Target, small ribosomal subunit protein uS19 from unclassified Mycoplasmatales: MSRSLKKELFINPKLKKKIDEYNKKIAELLKQGDEQKEIDKIYSNPIKVWSRSSTIYPEMIGFTIEIHKGKGFTKRQITQNMVGHKLGVFSPTRKTGKKGKAGTH

Starting binder, a nanobody (VHH): QVQLVESGGGLVQAGGSLRLSCAASGSISSLNRMGWYRQAPGKQRELVATILPNGLMYYADSVKGRFTISRDNAKNTVYLQMNSLKPEDTAVYYCRHRESYYGRSGDYWGQGTQVTVSS

Predicted complex (target, then binder):
Amino acid sequence: MSRSLKKELFINPKLKKKIDEYNKKIAELLKQGDEQKEIDKIYSNPIKVWSRSSTIYPEMIGFTIEIHKGKGFTKRQITQNMVGHKLGVFSPTRKTGKKGKAGTH
Amino acid sequence: QVQLVESGGGLVQAGGSLRLSCAASGSISSLNRMGWYRQAPGKQRELVATILPNGLMYYADSVKGRFTISRDNAKNTVYLQMNSLKPEDTAVYYCRHRESYYGRSGDYWGQGTQVTVSS
């Protein structure tokens, strides 16, 4: 049984570190001038994440996440309307109609 | 498929203020970077300020503390408030909209608006 999630949001530390590194690198590229193609590469470079229980937070908006689902990953680019949800919500476990574990809540 | 219309440029004395606006229309992605660039005569176009998809803002060192970028998402409009203007700020200011959406990209520029700061 999880702790009260209203008071404690989980974010995998390695994911948070990678997001912080990417945002810092974008700031550095902007300081160097018009490095827009390099910035595009950062946003599109997928971050593989096994931690389906991580909560999407605002600083993740724009980055591409590959969310684990057993056999493989679902690739998603994070948008504003995804903030506050867990990553696993956007990478349902395979196959229609079965229990629907990822898609039932 | 994105059109940008800038406004707010003009002639102002040093120490004065101007507010630039850039209205975007068309098929606008929610994942975009909008920003302001400027080009003075004989110089290369340079980044002045940008607002990232996550809302973080960047300013060139030459304008920090004097210029403020902001966005009104309901109007698809980005603003540049320019305070404490200097003759060195004289340039054509361009709005840029760059989309970074999965499987799609776009790079759009406005027509430019002249800002002239007299001493």

The site spans a largely helical face of the target, with Ile26, Leu30, Ile39 and Tyr43 offering nonpolar surface and Asp34, Gln36 and Asp40 forming a polar patch. It extends to Glu59 and the strand carrying Gln77. Residues are numbered sequentially along each chain, not by an antibody scheme. All structures and binding outcomes here are computed, not measured.

Design 1 puts Arg98Tyr+Ser100Ile+Arg104Gly into the starting CDR3 and is predicted to bind more tightly. Tyr98 replaces a salt bridge to target Asp40 with a hydrogen bond and packing. Ile100 gives up serine's backbone hydrogen bond to target Gln77 and rests against target Tyr43, plausibly burying nonpolar surface. Position 104 has no stable contact either way, while binder Arg33 moves its salt bridge from target Asp40 to Asp34. The swaps share the credit and carry forward as the parent sequence, the baseline for further changes.

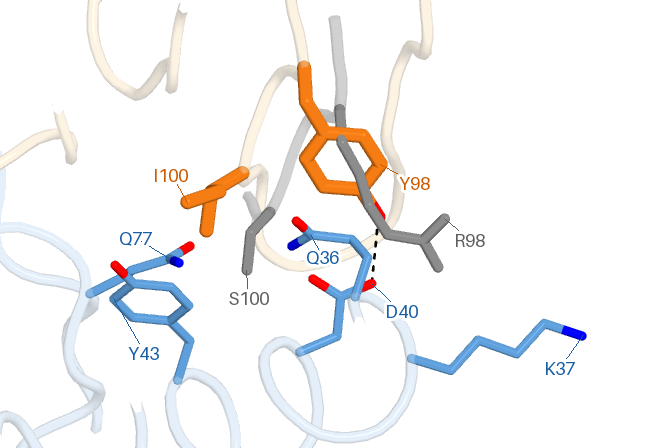
Arg98Tyr+Ser100Ile, with old side chains gray, new ones orange, and target residues including Gln36, Asp40 and Tyr43 blue. Each close-up shows one of several predicted models, with close polar atoms joined by dashes; the text goes by what most predictions agree on, which may be fewer bonds.

The Leu56Tyr+Tyr98Asn+Tyr102Phe variant, design 2, is predicted to show weaker binding than the parent sequence. Tyr56 loses leucine's packing on target Asn23, and the shorter Asn98 no longer reaches target Asp40. Phe102 stays against target Lys75 and Gln77 but hydrogen-bonds to neither. Any of these losses could matter.

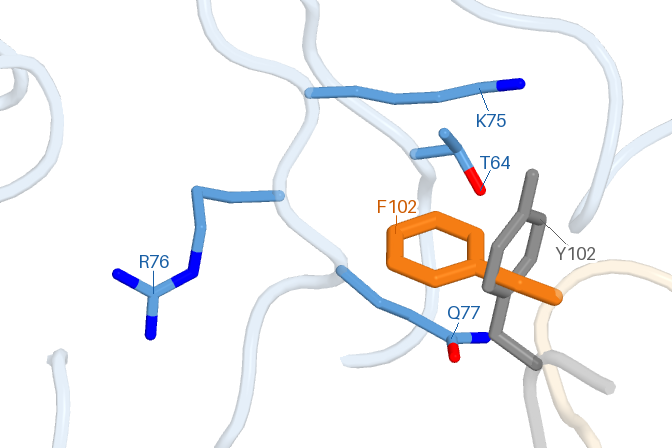
Tyr102Phe with target Thr64, Lys75, Arg76 and Gln77.

Design 3, with Pro53Leu+Arg96Leu+Tyr98Val, is predicted to fall far below the parent sequence. The old side chains meet target Tyr43, Asp34 and Asp40, respectively, with Arg96 supplying a salt bridge. The new complex cannot be modelled reliably, so no new contacts explain the drop.

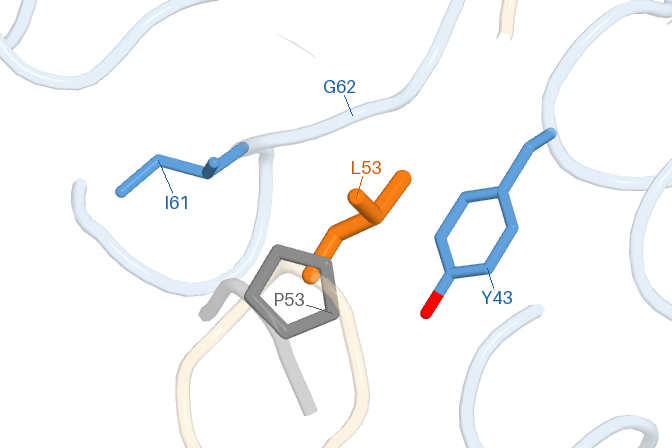
Pro53Leu with target Tyr43, Ile61 and Gly62.

For Arg33Tyr+Tyr98His+Ile100Phe, design 4, the prediction is much looser binding. His98 still hydrogen-bonds to target Asp40, and Phe100 still meets target Tyr43. Tyr33 keeps the hydrogen bond to target Gln36 but, being neutral, cannot form arginine's salt bridge to target Asp34. Lost charge pairing is one possible cause, added ring bulk another.

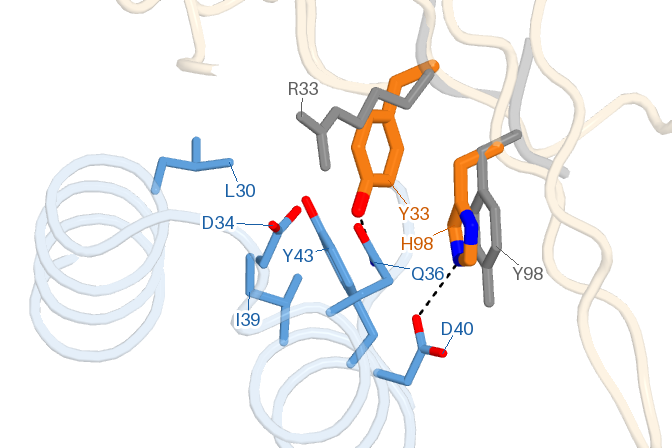
Arg33Tyr+Tyr98His with target residues including Asp34, Gln36 and Asp40.

Design 5, Arg33Lys+Asn54Lys+Ile100Leu, is expected to bind far more weakly than the parent sequence. No trustworthy arrangement of the complex emerges. The swaps at 33 and 100 preserve charge and hydrophobicity, respectively, whereas Lys54 replaces a compact amide that hydrogen-bonds to target Asn23 and the Glu59 backbone. That makes it a suspect, though an unproven one.

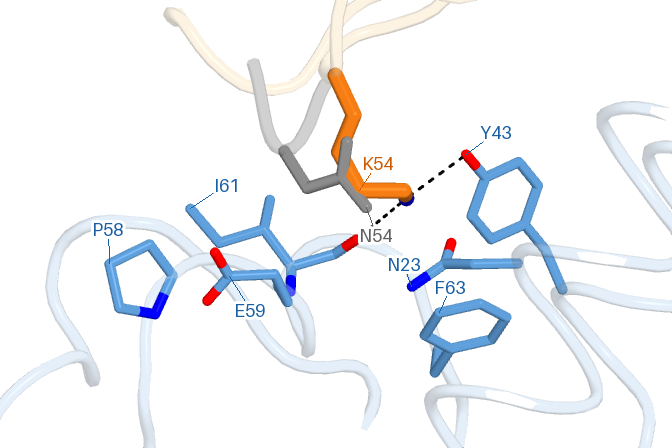
Asn54Lys with target residues including Asn23, Glu59 and Ile61.

With Tyr98Gly+Ile100Leu+Tyr102Glu, design 6 underperforms the parent sequence in the prediction. Leu100 preserves the contact with target Tyr43, but Gly98 has no side chain to offer target Asp40 and only grazes Gln36. Glu102 lets go of target Lys75 and Gln77, so an opposite charge near a lysine does not guarantee a salt bridge.

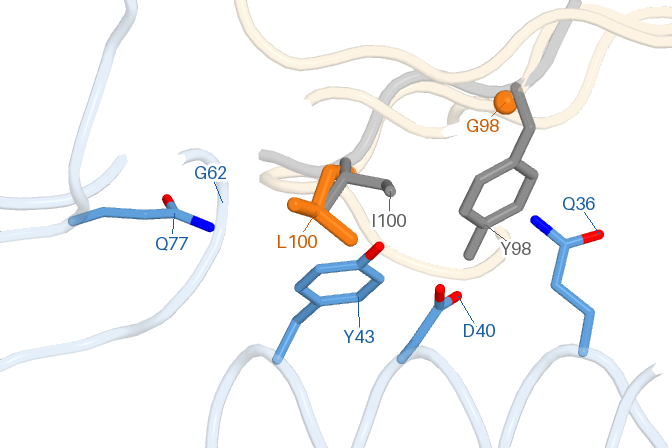
Tyr98Gly+Ile100Leu with target residues including Gln36, Asp40 and Tyr43.

Leu31Phe+Ile100Val, design 7, loosens predicted binding. Leu31 in CDR1 lies against target Gln77 and Thr79, whereas the larger, flat phenylalanine finds no lasting partner. Val100 keeps target Tyr43 and adds a backbone hydrogen bond to target Gln77, which suggests that the cost lies at position 31.

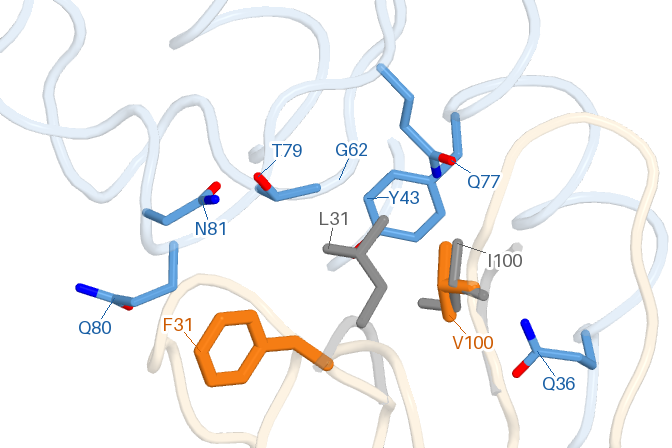
Leu31Phe+Ile100Val with target residues including Tyr43, Gln77 and Thr79.

The Asn54His+Tyr98Phe+Tyr102Phe variant, design 8, is expected to show much weaker binding than the parent sequence. All three rings touch the target, but hydrogen bonds disappear: from position 54 to target Asn23 and Glu59, from 98 to target Asp40, and from 102 to target Lys75 and Gln77. Packing alone apparently cannot cover the combined loss.

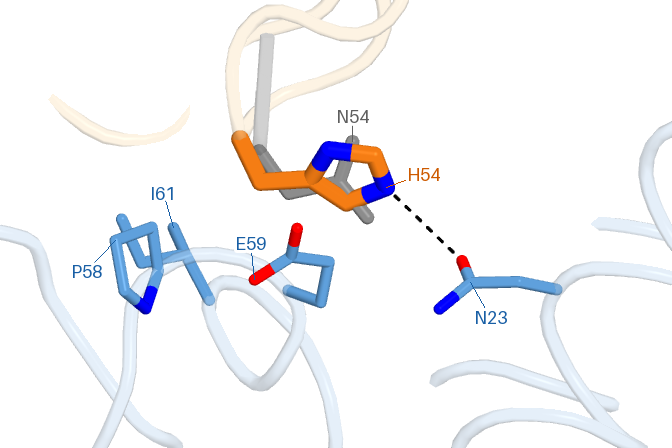
Asn54His with target Asn23, Pro58, Glu59 and Ile61.

Design 9, with Leu56Arg+Tyr98Ile+Tyr102Met, is predicted to roughly match the parent sequence. Arg56 retains the packing on target Asn23, and Met102 keeps the backbone hydrogen bond to target Gln77. Ile98 loses target Asp40, but binder Ser105 picks up a hydrogen bond to it, perhaps compensating. Binder Asn54 also loses its bond to the target Glu59 backbone. These swaps are not kept.

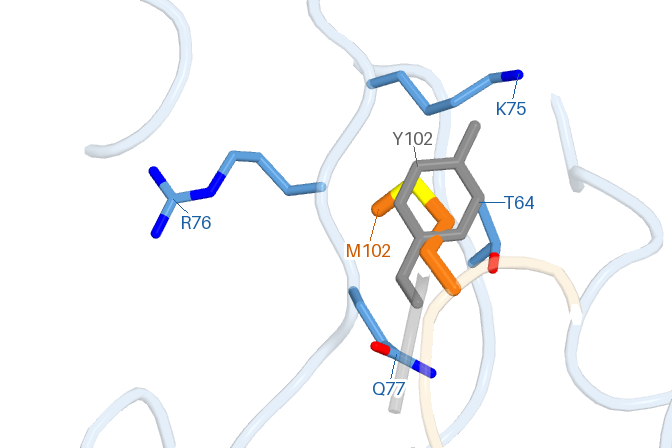
Tyr102Met with target Thr64, Lys75, Arg76 and Gln77.

For Tyr58Glu+Tyr102Glu, design 10, modelled binding is looser. Tyr58 covers target Leu30 and Lys31, while Glu58 sits by target Ala27 and Leu30, probably poor company for a carboxylate. Glu102 only brushes target Gln77, without tyrosine's hydrogen bonds. Binder Arg33 and Tyr37 also lose their hold on target Asp34.

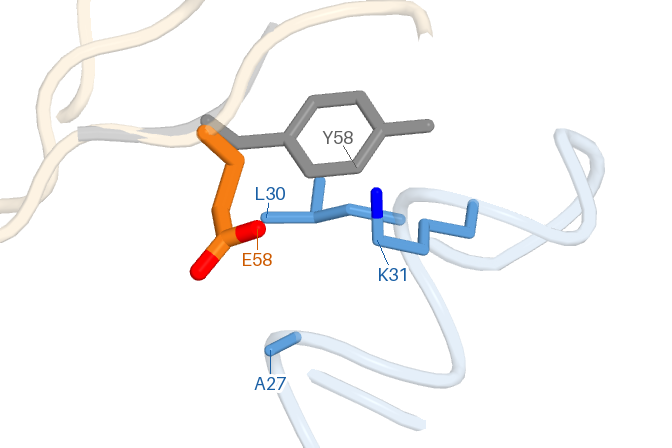
Tyr58Glu with target Ala27, Leu30 and Lys31.

Design 11, Leu52Gln+Tyr58Val+Tyr102His, is expected to bind about on par with the parent sequence. Val58 covers target Ala27, Leu30 and Lys31, so a ring seems optional there. Gln52 only skims target Ile26, where leucine packs, and His102 leaves target Lys75 and Gln77. New packing by binder Arg33 and Leu47 may offset the losses. The parent sequence stays.

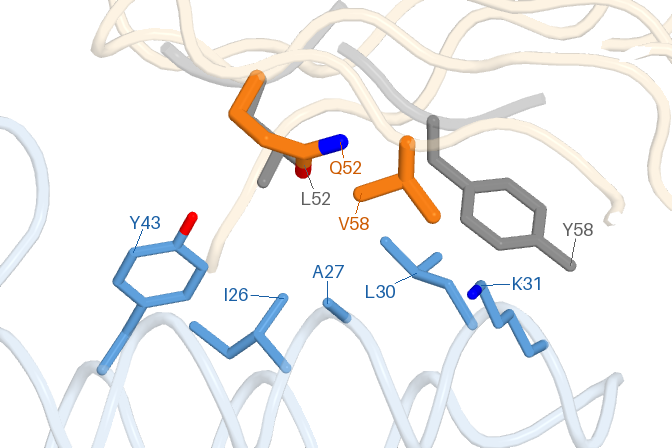
Leu52Gln+Tyr58Val with target Ile26, Ala27, Leu30, Lys31 and Tyr43.

With Leu52Phe+Tyr102Met, design 12 is predicted to outbind the parent sequence. Where Leu52 reaches only target Ile26, Phe52 spans target Ile26, Leu30, Ile39 and Tyr43, a hydrophobic cluster suited to a broad nonpolar ring. Met102 holds no stable contact, giving up tyrosine's bonds to target Lys75 and Gln77. The contacts point to Phe52, although the swaps are not tested apart on this background. Both join the parent sequence.

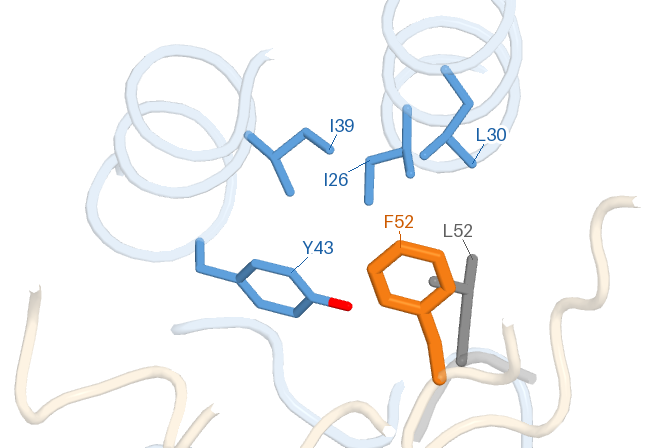
Leu52Phe with target Ile26, Leu30, Ile39 and Tyr43.

Leu31Ile+Tyr98Lys, design 13, loosens predicted binding relative to this new parent sequence. Leu31 now touches target Gly62 and Thr79, and isoleucine keeps only Thr79. Lys98 forms a salt bridge to target Asp40 in place of tyrosine's packing and hydrogen bond. As in design 1, charge pairing at 98 shows no evident advantage, perhaps because charged groups must shed water to pair.

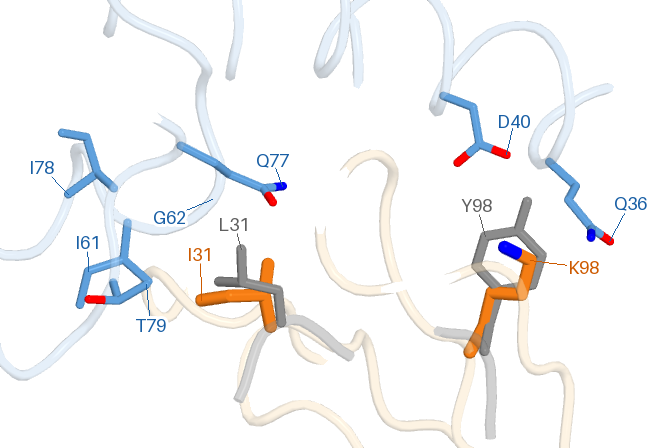
Leu31Ile+Tyr98Lys with target residues including Asp40, Gly62 and Thr79.

The Arg33Ala+Tyr101Phe variant, design 14, is expected to show far weaker binding than the parent sequence. Alanine removes the salt bridge to target Asp34 and the hydrogen bond to target Gln36. In the parent sequence, Tyr101 hydrogen-bonds to target Thr64 and the backbones of Tyr43 and Gly62. Lacking the hydroxyl, Phe101 merely leans on target Gln77. Both polar networks go at once, so their costs cannot be separated.

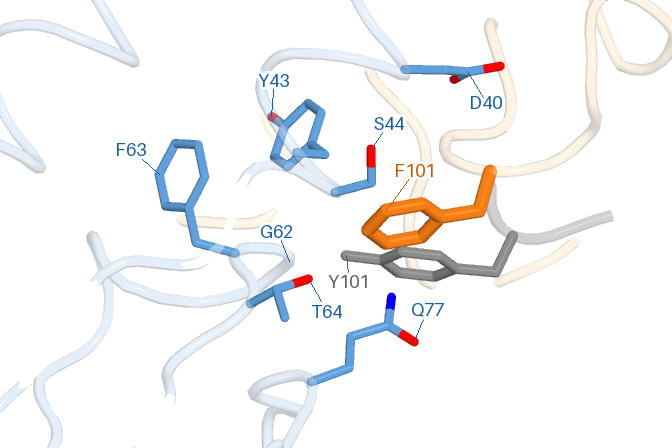
Tyr101Phe with target residues including Tyr43, Gly62, Thr64 and Gln77.

Design 15, with Phe52Trp+Asn54Ser+Tyr101Trp, is predicted to trail the parent sequence by a wide margin. Trp52 gains a hydrogen bond to target Tyr43 but loses target Ile39. Ser54 lacks asparagine's bonds to target Asn23 and Glu59, and Trp101 retains only packing on target Gln77. Both can form hydrogen bonds, but seemingly not with the geometry needed here.

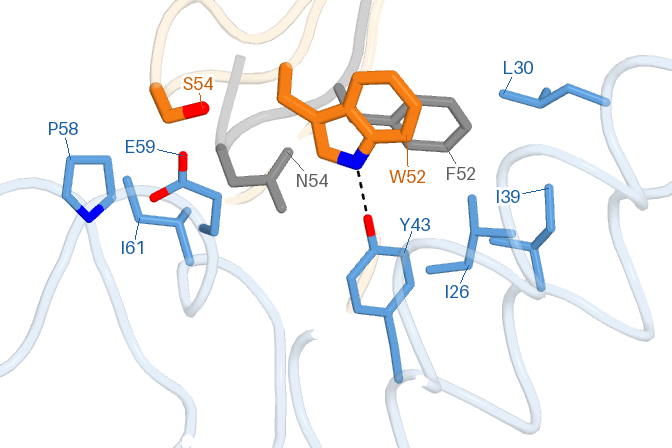
Phe52Trp+Asn54Ser with target residues including Ile39, Tyr43 and Glu59.

For Phe52Leu+Tyr101Leu, design 16, computed binding is about the same as for the parent sequence. Leu52 falls back to target Ile26 alone, while binder Leu47, Pro53 and Leu56 recover earlier contacts. Leu101 trades tyrosine's network for packing on target Asp40, Tyr43 and Ser44, plus a backbone hydrogen bond to Asp40. This looks like a comparable alternative fit, but it is not carried forward.

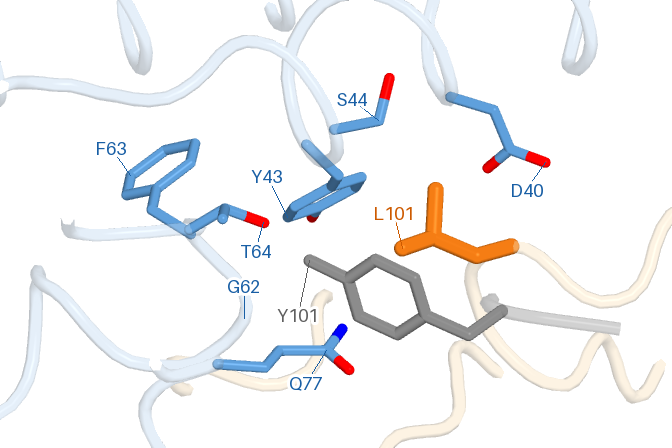
Tyr101Leu with target residues including Asp40, Tyr43 and Ser44.

Design 17, Pro53Leu+Ile100Trp, is expected to bind much more weakly than the parent sequence. Leu53 settles against target Ile61, which proline only grazes, and Trp100 keeps target Tyr43. Binder Leu31 loses target Gly62, and binder Phe52 loses target Ile39. These modest changes hardly explain the drop; lost proline rigidity or tryptophan's bulk may contribute.

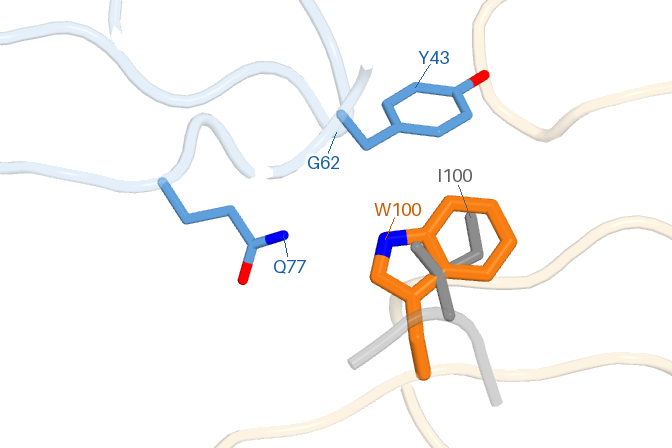
Ile100Trp with target Tyr43, Gly62 and Gln77.

With Asn54Lys+Tyr98Gln, design 18 falls far short of the parent sequence in predicted binding. Lys54 lies along target Pro58, Ile61 and Gln80, without asparagine's hydrogen bonds. Gln98 loses target Asp40 and bonds to target Gln36, while binder Arg33 loses its own bond to that residue. Disruption of both polar regions is the likely cost.

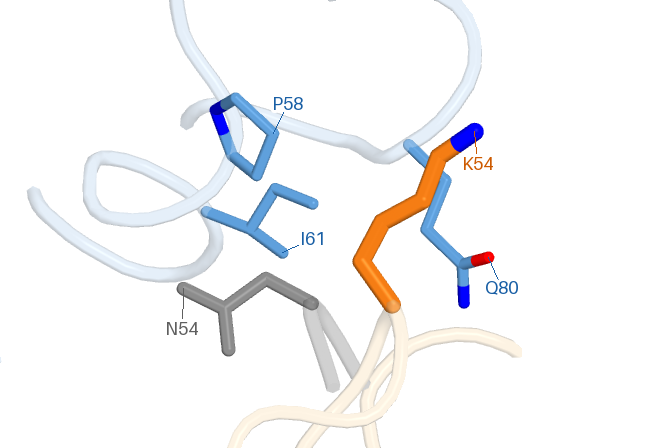
Asn54Lys with target Pro58, Ile61 and Gln80, the old binder overlaid on the new pose.

The best predicted binder overall is design 12, which carries Leu52Phe+Arg98Tyr+Ser100Ile+Tyr102Met+Arg104Gly relative to the start and has a confidently modelled interface.

Final sequence: QVQLVESGGGLVQAGGSLRLSCAASGSISSLNRMGWYRQAPGKQRELVATIFPNGLMYYADSVKGRFTISRDNAKNTVYLQMNSLKPEDTAVYYCRHYEIYMGGSGDYWGQGTQVTVSS

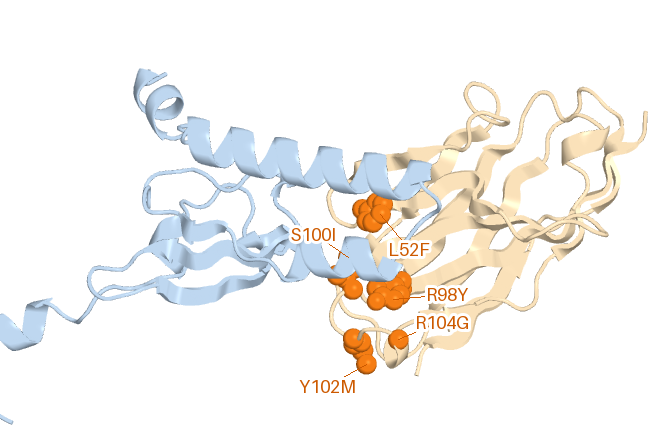
The final complex, with the target pale blue, the binder pale orange and side chains that differ from the start as orange spheres.

Against this target, the predictions favor nonpolar packing flanked by well-placed polar groups. Binder Phe52 covers the target's Ile26, Leu30, Ile39 and Tyr43 cluster, supported by binder Ile100 on Tyr43, leucine at 31, and tyrosine or valine at 58. Binder Arg33, Tyr37 and Arg96 hold target Asp34, while binder Asn54 links target Asn23 to the Glu59 backbone. Tyrosines at 98 and 101 combine packing with hydrogen bonds, although designs containing Ile98, or Leu52 with Leu101, hold level. Binder position 102 need not make a stable contact.

The predictions most disfavor replacing binder Arg33, Pro53 or Asn54: every design that does so fares far worse, though always with other swaps present. With the same caveat, they argue against glutamate at 58 or 102, large rings at 31 or 100, tryptophan at 52 or 101, and stripping the hydroxyl from the CDR3 tyrosines by swapping them for phenylalanine.